User: The target is 2-haloacid dehalogenase from Hyphomicrobiales, and the binder is a 69-residue minibinder.
Target sequence: MSQNPSIVVFDVGNVLIRWDMHYLYESFFASKEEIDAFTAETGLHDWNLQQDLGRDWAEGIEMLTKAHPGYEKEIRAFRERWHDMVPGVISGTVLIKERLQEMNVPLYAITNFAGDTFRECQERFPTLKQFRDIVISGEEKTVKPGTDIFHILLERNNLEAADCLFVDDTMPNIDAARSIGMHAHHFKSPFGLAEDLRKYGFAI
Starting binder, the first lead: MPSPEELEKKAREARRAYDELERELERAVREGSEKAREILAKLRIYASYAVDAEQLLFVVARLREALNR

Co-folded model of the target and the binder:
Amino acid sequence: MSQNPSIVVFDVGNVLIRWDMHYLYESFFASKEEIDAFTAETGLHDWNLQQDLGRDWAEGIEMLTKAHPGYEKEIRAFRERWHDMVPGVISGTVLIKERLQEMNVPLYAITNFAGDTFRECQERFPTLKQFRDIVISGEEKTVKPGTDIFHILLERNNLEAADCLFVDDTMPNIDAARSIGMHAHHFKSPFGLAEDLRKYGFAI
Amino acid sequence: MPSPEELEKKAREARRAYDELERELERAVREGSEKAREILAKLRIYASYAVDAEQLLFVVARLREALNR
Repeated sequence: MSQNPSIVVFDVGNVLIRWDMHYLYESFFASKEEIDAFTAETGLHDWNLQQDLGRDWAEGIEMLTKAHPGYEKEIRAFRERWHDMVPGVISGTVLIKERLQEMNVPLYAITNFAGDTFRECQERFPTLKQFRDIVISGEEKTVKPGTDIFHILLERNNLEAADCLFVDDTMPNIDAARSIGMHAHHFKSPFGLAEDLRKYGFAI
Repeated sequence: MPSPEELEKKAREARRAYDELERELERAVREGSEKAREILAKLRIYASYAVDAEQLLFVVARLREALNR
């Protein structure tokens, strides 16, 4: 059994790209408090999770606009202006990923994401195409921190959990990866990631 | 919590580090370095996504390391 991982598995959202609903809704509301009230009233976070689970955007938009007709413009903007929620990449993580690739480290991704918006992000940020495999929750109809999505990656690519280092910004996802035998890094910054990679023996 | 003065000092440090590497790379590009041309393009792209001085300093440091390899 390897003492150190030799494979890196990245989360995407808030590890490689910045994502926050507030970046979009600043153009509709005067304050953070008004945005938070809107997202709470519409249940926007729970609604978005259904697209991460594979619900069609048109279906999701119709359901939420019917429930909240006074917010039709704001709700439609979630998909029509989806990319406003992603101002860019987290450059430090991308540079670390590029160095790992230069060293021929096998790279994979597991992401909670709708399939179509993820593919659009790949066109905006070509580095998101540069993985051996990418498991996208909306395409597989299962999400982190459920363990099925990790097993999909491992089985599809004939990987051993103990050979993998999983990088994710949310602790429940870290706990899930560890529960099935993966190493894991709870991402807070590119600096912390670089330090942890060095401890595992990567020449970062 | 850093003061406005500490944030301004860090921002000046980061901008100076960026400018120094950019000038070095521009000089190397004029001298024909393909490696410097590639790193200069990355510097400009990835610096544009840095949201604060610490992230910019990290980007500059990583690209300076890449130049020296």
All structures and binding effects discussed here are computed estimates, not measurements, and would need experimental confirmation. Round one is p.Tyr46Asn, in the binder's helix 2. What does Tyr46 do, and what follows?

Expert: Tyr46 packs against target residues Val89, Ser91, Val94, Leu95 and Glu98. It also hydrogen-bonds to Glu98, while its backbone hydrogen-bonds to Ser91. The substitution is predicted to bind far worse, so the lead is unchanged. The model no longer settles on a reliable placement, leaving no new contacts to read. Asn is smaller and lacks the aromatic ring, which probably costs much of that packing.

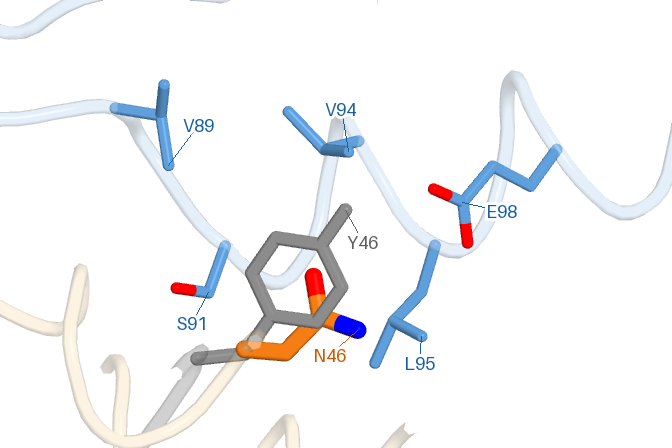
Binder p.Tyr46Asn near target Val89, Ser91, Val94, Leu95 and Glu98, with the old side chain gray, the new one orange and the target's residues blue. These views use one predicted model apiece and draw its polar contacts as dashes; only those that persist from model to model count as bonds in the text.

User: Next is a pair in helix 3, p.Phe58Lys/p.Arg62Leu.

Expert: Phe58 sits on target Gly92, Ile96, Pro190 and Phe191. Arg62 packs on Leu95 and Ile204, with its positive charge close to the target's Arg198. Together, the substitutions are strongly disfavored by the calculation, and the lead stays put. Again the pose is unreliable. A likely reason is that Lys brings charge to a mostly nonpolar patch, but the pair can't show what Leu62 does alone.

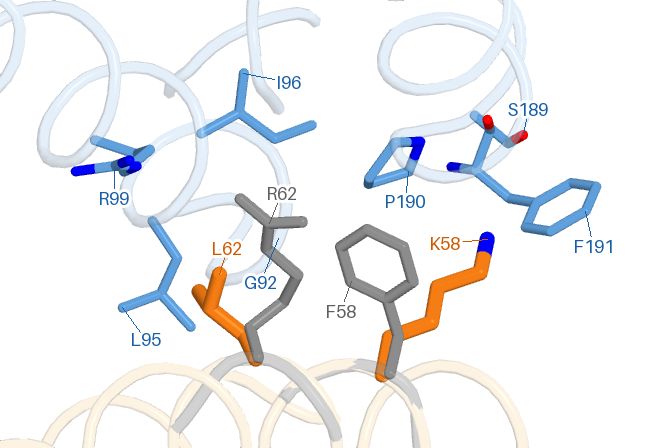
Binder p.Phe58Lys/p.Arg62Leu laid onto the earlier design's pose, near target Gly92, Leu95, Ile96, Arg99, Ser189, Pro190 and Phe191.

User: What about p.Arg69Glu, in the loop at the binder's C-terminal end?

Expert: Arg69 forms a salt bridge with target Glu102 and packs on target Arg99, although those two positive charges lie close together. Reversing the charge is predicted to bind far worse, and the lead stands. No dependable pose emerges. Losing the attraction to Glu102 is the probable cost; any gain from facing Arg99 evidently doesn't make up for it.

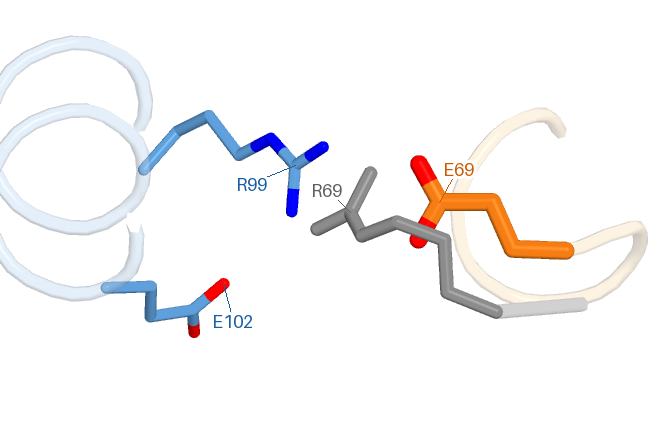
Binder p.Arg69Glu near target Arg99 and Glu102.

User: The next round combines p.Met1Gly, in the N-terminal loop, with p.Tyr46Arg.

Expert: Met1 has no steady contact with the target, whereas Tyr46 has the packing and hydrogen bonds described above. The calculation is roughly neutral on this pair, so neither substitution is carried forward. The binder does sit differently, though: Arg46 now packs on target His22, Tyr23 and Glu26 and makes a salt bridge with Glu26, while the backbone of Gly1 hydrogen-bonds to Glu195. The new charge pairing may offset what Tyr46 gave up, but the pair doesn't separate the two effects.

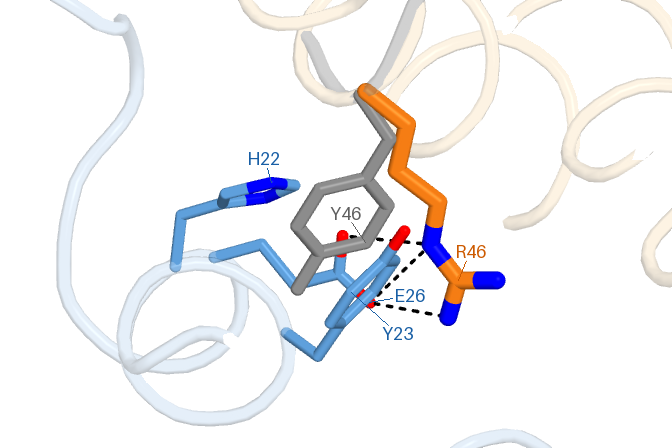
Binder p.Tyr46Arg near target His22, Tyr23 and Glu26, with the old binder laid onto the new pose.

User: Now p.Phe58Ala/p.Arg62Ala, both in helix 3.

Expert: This trims the side chain on Gly92, Ile96, Pro190 and Phe191 as well as the one on Leu95 and Ile204. The pair is predicted to bind far worse, and the lead remains the starting design. No trustworthy pose is left. Ala is nonpolar but small, so lost contact area is a reasonable explanation, with the blame shared between the two positions.

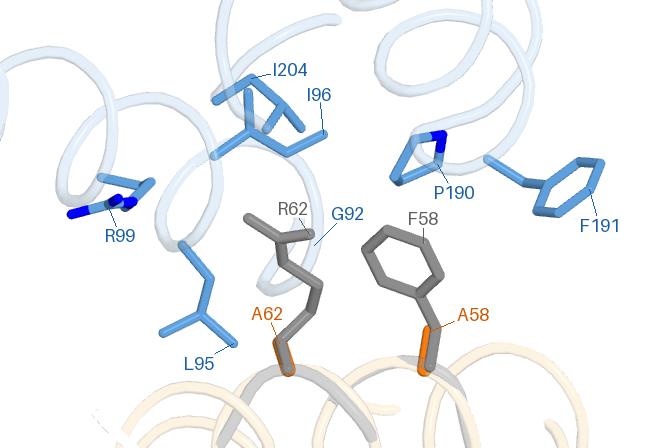
Binder p.Phe58Ala/p.Arg62Ala laid onto the earlier design's pose, near target Gly92, Leu95, Ile96, Arg99, Pro190, Phe191 and Ile204.

User: Then p.Gln55Glu, also in helix 3?

Expert: Gln55 makes only slight contact with target Arg18. The substitution is favored by the calculation, and p.Gln55Glu joins the current lead. Glu55 forms a salt bridge with Arg18. The side chains are similar in size, so the added negative charge opposite a positive one is the likely benefit.

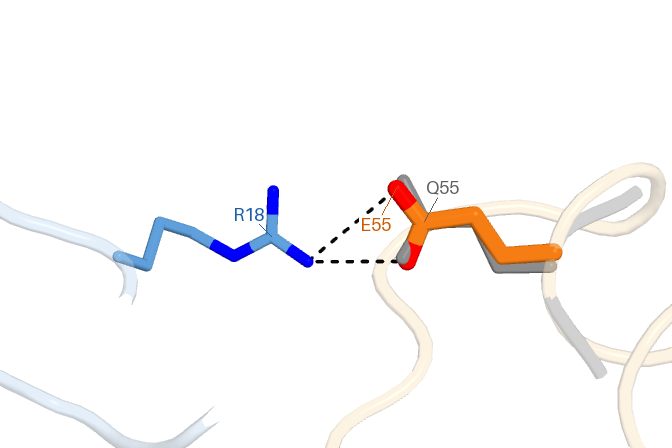
Binder p.Gln55Glu near target Arg18.

User: With Glu55 in place, consider p.Tyr49Ser in helix 2.

Expert: Tyr49 packs on target Gly88 and Val89. Ser is predicted to bind far worse, and the lead doesn't change. Ser49 only grazes Arg18, Val89 and Ser91. Elsewhere, Tyr46 loses its packing on Val89 and Arg62 its packing on Leu95. Ser is probably too small to fill the space the ring occupied.

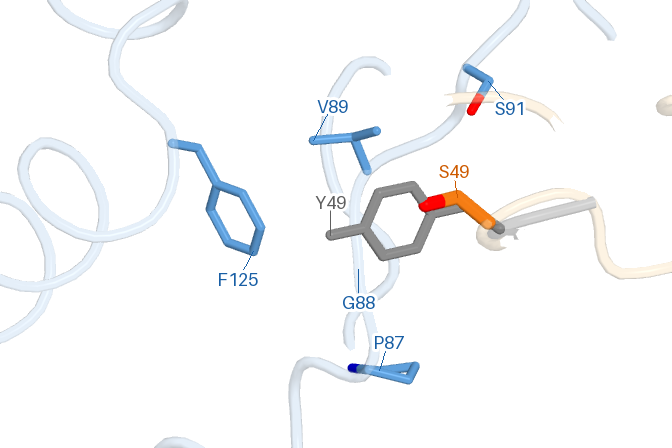
Binder p.Tyr49Ser near target Pro87, Gly88, Val89, Ser91 and Phe125.

User: And p.Phe58Trp, which swaps one aromatic for a larger one?

Expert: In the current lead, Phe58 packs on target Gly92, Ile96, Pro190, Phe191 and Ala194. Trp is strongly disfavored by the calculation, so Phe58 is retained. Trp58 touches the same five residues, yet Arg62 loses its packing on Leu95. The extra bulk may disturb its neighborhood, though the contacts alone don't fully account for so large a drop.

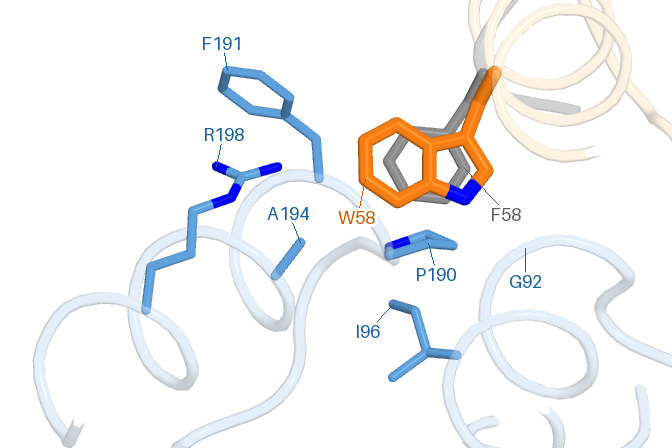
Binder p.Phe58Trp near target Gly92, Ile96, Pro190, Phe191, Ala194 and Arg198.

User: Next, p.Tyr49Glu/p.Glu55Asp.

Expert: Here the ring on Gly88 and Val89 is replaced by an acid, and the acid paired with Arg18 is shortened. The pair is predicted to bind far worse, leaving the lead as it was. The pose can't be relied on. Glu49 lacks the ring and puts a charge beside Val89, a plausible penalty, but how much Asp55 contributes is unknown.

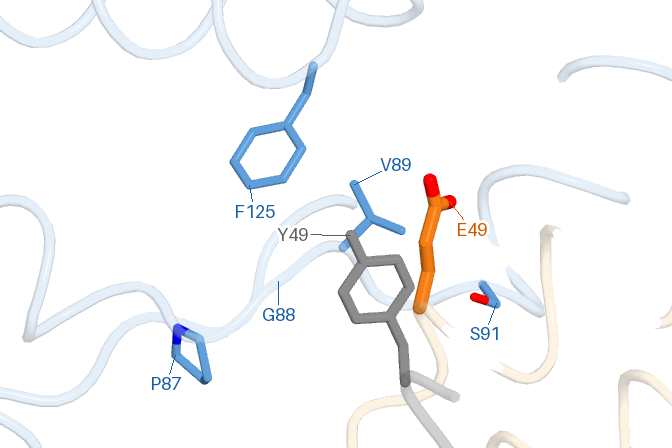
Binder p.Tyr49Glu near target Pro87, Gly88, Val89, Ser91 and Phe125.

User: How does p.Phe58Tyr fare, a change that keeps the ring and adds a hydroxyl?

Expert: The starting point is again Phe58 on Gly92, Ile96, Pro190, Phe191 and Ala194. Tyr is predicted to bind far worse, and Phe58 stays in the lead. Tyr58 keeps every one of those contacts except Ala194. The added polar group probably suits this mostly nonpolar patch poorly, but one lost contact is a thin explanation for a large effect.

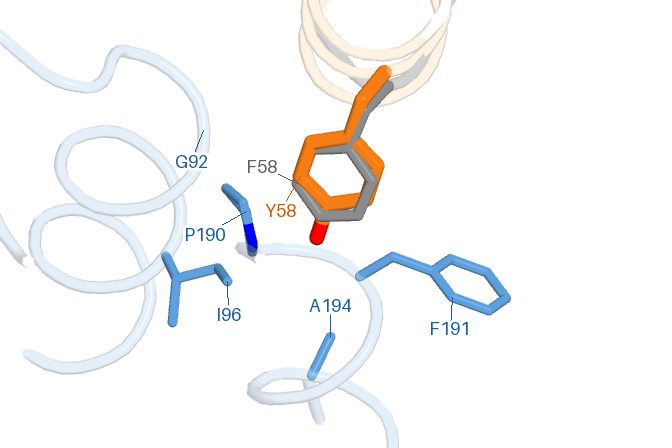
Binder p.Phe58Tyr near target Gly92, Ile96, Pro190, Phe191 and Ala194.

User: Back in helix 2, p.Tyr49Val puts a nonpolar side chain over Gly88 and Val89.

Expert: It does, in place of the aromatic ring that packs there. Val is strongly disfavored by the calculation, and Tyr49 remains. The model gives no reliable placement. Val is nonpolar, so greasiness alone seems insufficient here; the size or aromatic character of Tyr likely matters.

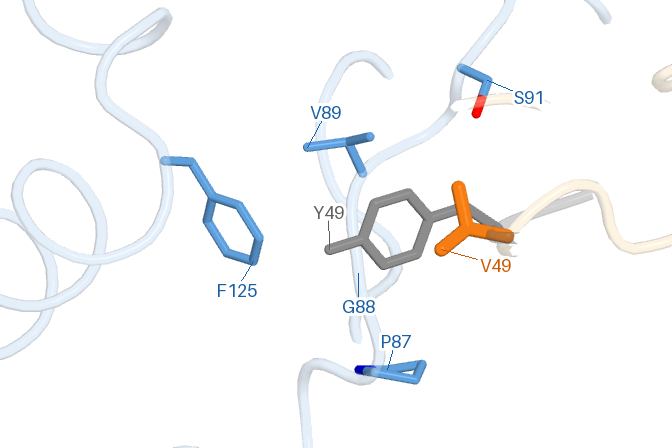
Binder p.Tyr49Val near target Pro87, Gly88, Val89, Ser91 and Phe125.

User: Now p.Tyr46Arg by itself, with Met1 intact and Glu55 present.

Expert: Tyr46 still packs on Val89, Ser91, Val94 and Leu95, with hydrogen bonds to Glu98 and, through its backbone, to Ser91. This time Arg46 is predicted to bind far worse, and the lead holds. The binder shifts as it did with Gly1: Arg46 packs on His22, Tyr23 and Glu26 and pairs with Glu26. That salt bridge apparently doesn't repay what is lost. Because both Met1 and Glu55 differ from the earlier round, the comparison doesn't reveal which one changes the result.

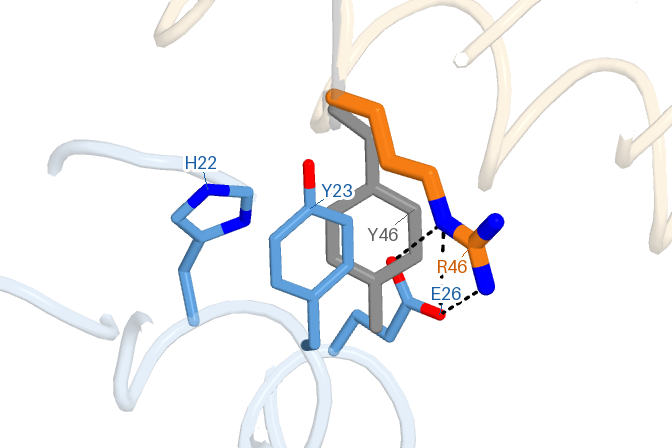
Binder p.Tyr46Arg near target His22, Tyr23 and Glu26, with the old binder laid onto the new pose.

User: What about p.Ala66Lys, toward the end of helix 3?

Expert: Ala66 has no steady target contact. Lys is predicted to bind better, and p.Ala66Lys enters the lead alongside p.Gln55Glu. Lys66 forms a salt bridge with target Glu102, the same acid Arg69 engages. Opposite charges meeting where there was no contact is the likely gain.

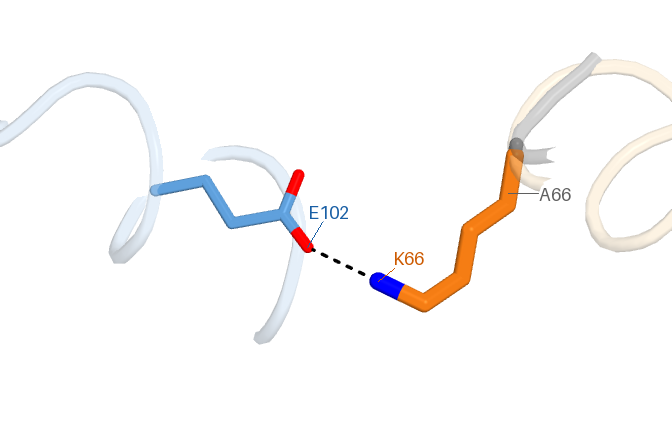
Binder p.Ala66Lys near target Glu102.

User: Then p.Ala28His, in helix 1?

Expert: Ala28 has no steady contact with the target either. His is predicted to bind worse, so Ala28 stays. His28 makes no steady contact of its own, and nothing in the contacts explains the loss.

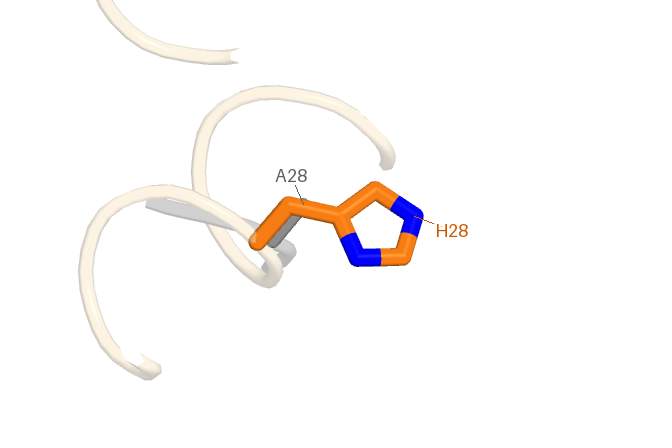
Binder p.Ala28His, with no target residue close enough to be drawn.

User: And p.Tyr46Gln?

Expert: This removes the ring that packs on Val89, Ser91, Val94 and Leu95 and hydrogen-bonds to Glu98. Gln is strongly disfavored by the calculation, and the lead is unchanged. No dependable pose remains. Gln is polar and can hydrogen-bond, but it has no ring, so the aromatic packing is probably what it fails to replace.

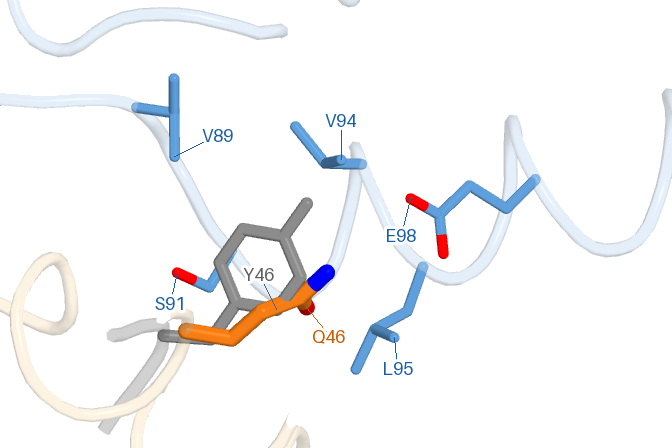
Binder p.Tyr46Gln near target Val89, Ser91, Val94, Leu95 and Glu98.

User: The next pair is p.Arg62Met/p.Glu65Ala in helix 3.

Expert: Arg62 packs on Leu95 and Ile204 with its charge near target Arg198; Glu65 has no steady contact. The pair is predicted to bind better, and both substitutions join the lead. Met62 packs on Leu95 and Ile96, while Ala65 still touches nothing steadily. Replacing a charge near Arg198 with a nonpolar side chain is a plausible benefit, but the two effects aren't separated.

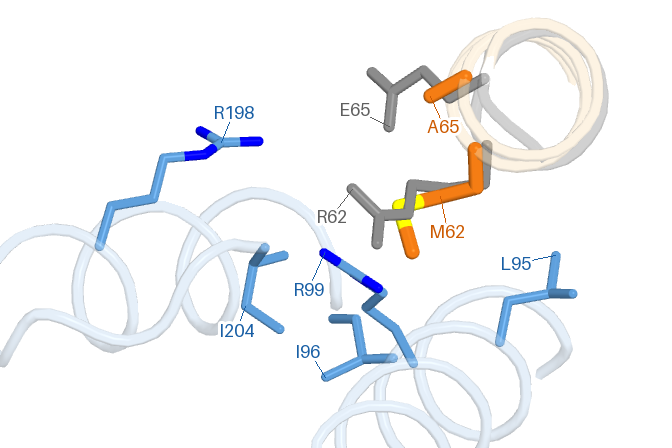
Binder p.Arg62Met/p.Glu65Ala near target Leu95, Ile96, Arg99, Arg198 and Ile204.

User: Finally, p.Tyr49Glu/p.Val59Ala, spanning helices 2 and 3.

Expert: Tyr49 packs on Gly88 and Val89, and Val59 on Ser91 and Leu95. The pair is predicted to bind far worse, and the lead stays. Glu49 only brushes Arg18, Val89 and Ser91, and Ala59 has just slight contact with Ser91 and Leu95. Both positions lose packing, probably through the missing ring and the smaller side chain, in shares that can't be assigned.

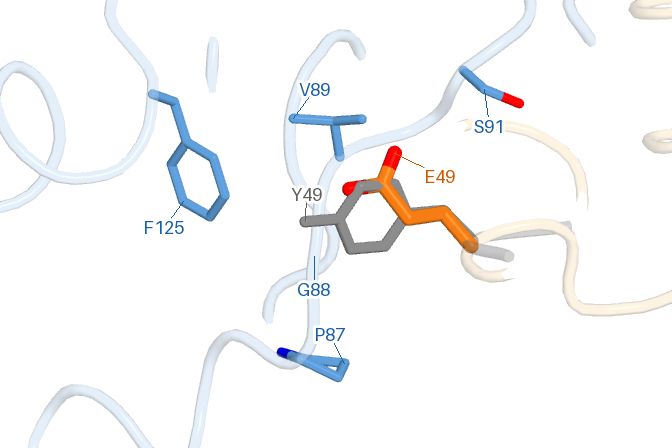
Binder p.Tyr49Glu near target Pro87, Gly88, Val89, Ser91 and Phe125.

User: Which design leads after that last round?

Expert: The one carrying p.Gln55Glu, p.Ala66Lys and p.Arg62Met/p.Glu65Ala. It is predicted to bind far better than the starting design.
Final binder: MPSPEELEKKAREARRAYDELERELERAVREGSEKAREILAKLRIYASYAVDAEELLFVVAMLRAKLNR

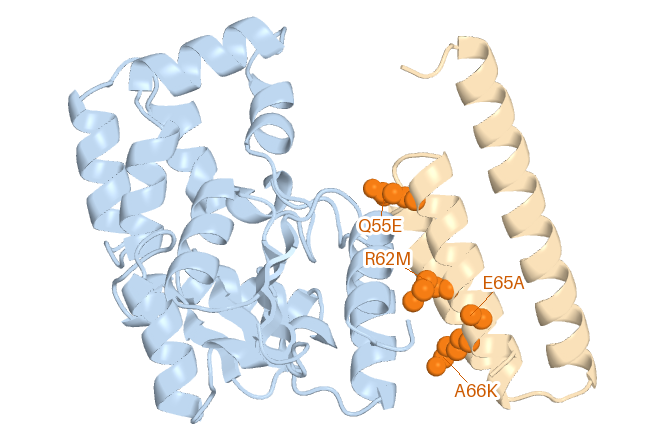
The whole final complex, with the target pale blue, the binder pale orange and the side chains that differ from the start shown as orange spheres.

User: So what does this target want from a binder?

Expert: The predictions favor an aromatic, largely nonpolar core ringed by matched charges. Tyr46 and Tyr49 cover the target's stretch from Gly88 to Leu95. At 46, Asn and Gln are strongly disfavored, and Arg moves the binder elsewhere; at 49, Ser and Val both fail in the calculation, as do both pairs containing Glu.

Position 58 favors Phe specifically, against Gly92, Ile96, Pro190, Phe191 and Ala194. Tyr and Trp are each strongly disfavored, as are the pairs containing Lys or Ala. Nearby, Met62 suits Leu95 and Ile96, though its support comes from a pair with Ala65. Val59 also packs here, but its own importance is untested.

Around this core, the predictions favor an acid at 55 facing Arg18, and bases at 66 and 69 facing Glu102. What to avoid is shrinking the aromatic residues, placing charge in the nonpolar patch, or reversing the charge at 69. Ala28 is a caution: a position without contacts can still matter, for reasons the contacts don't show.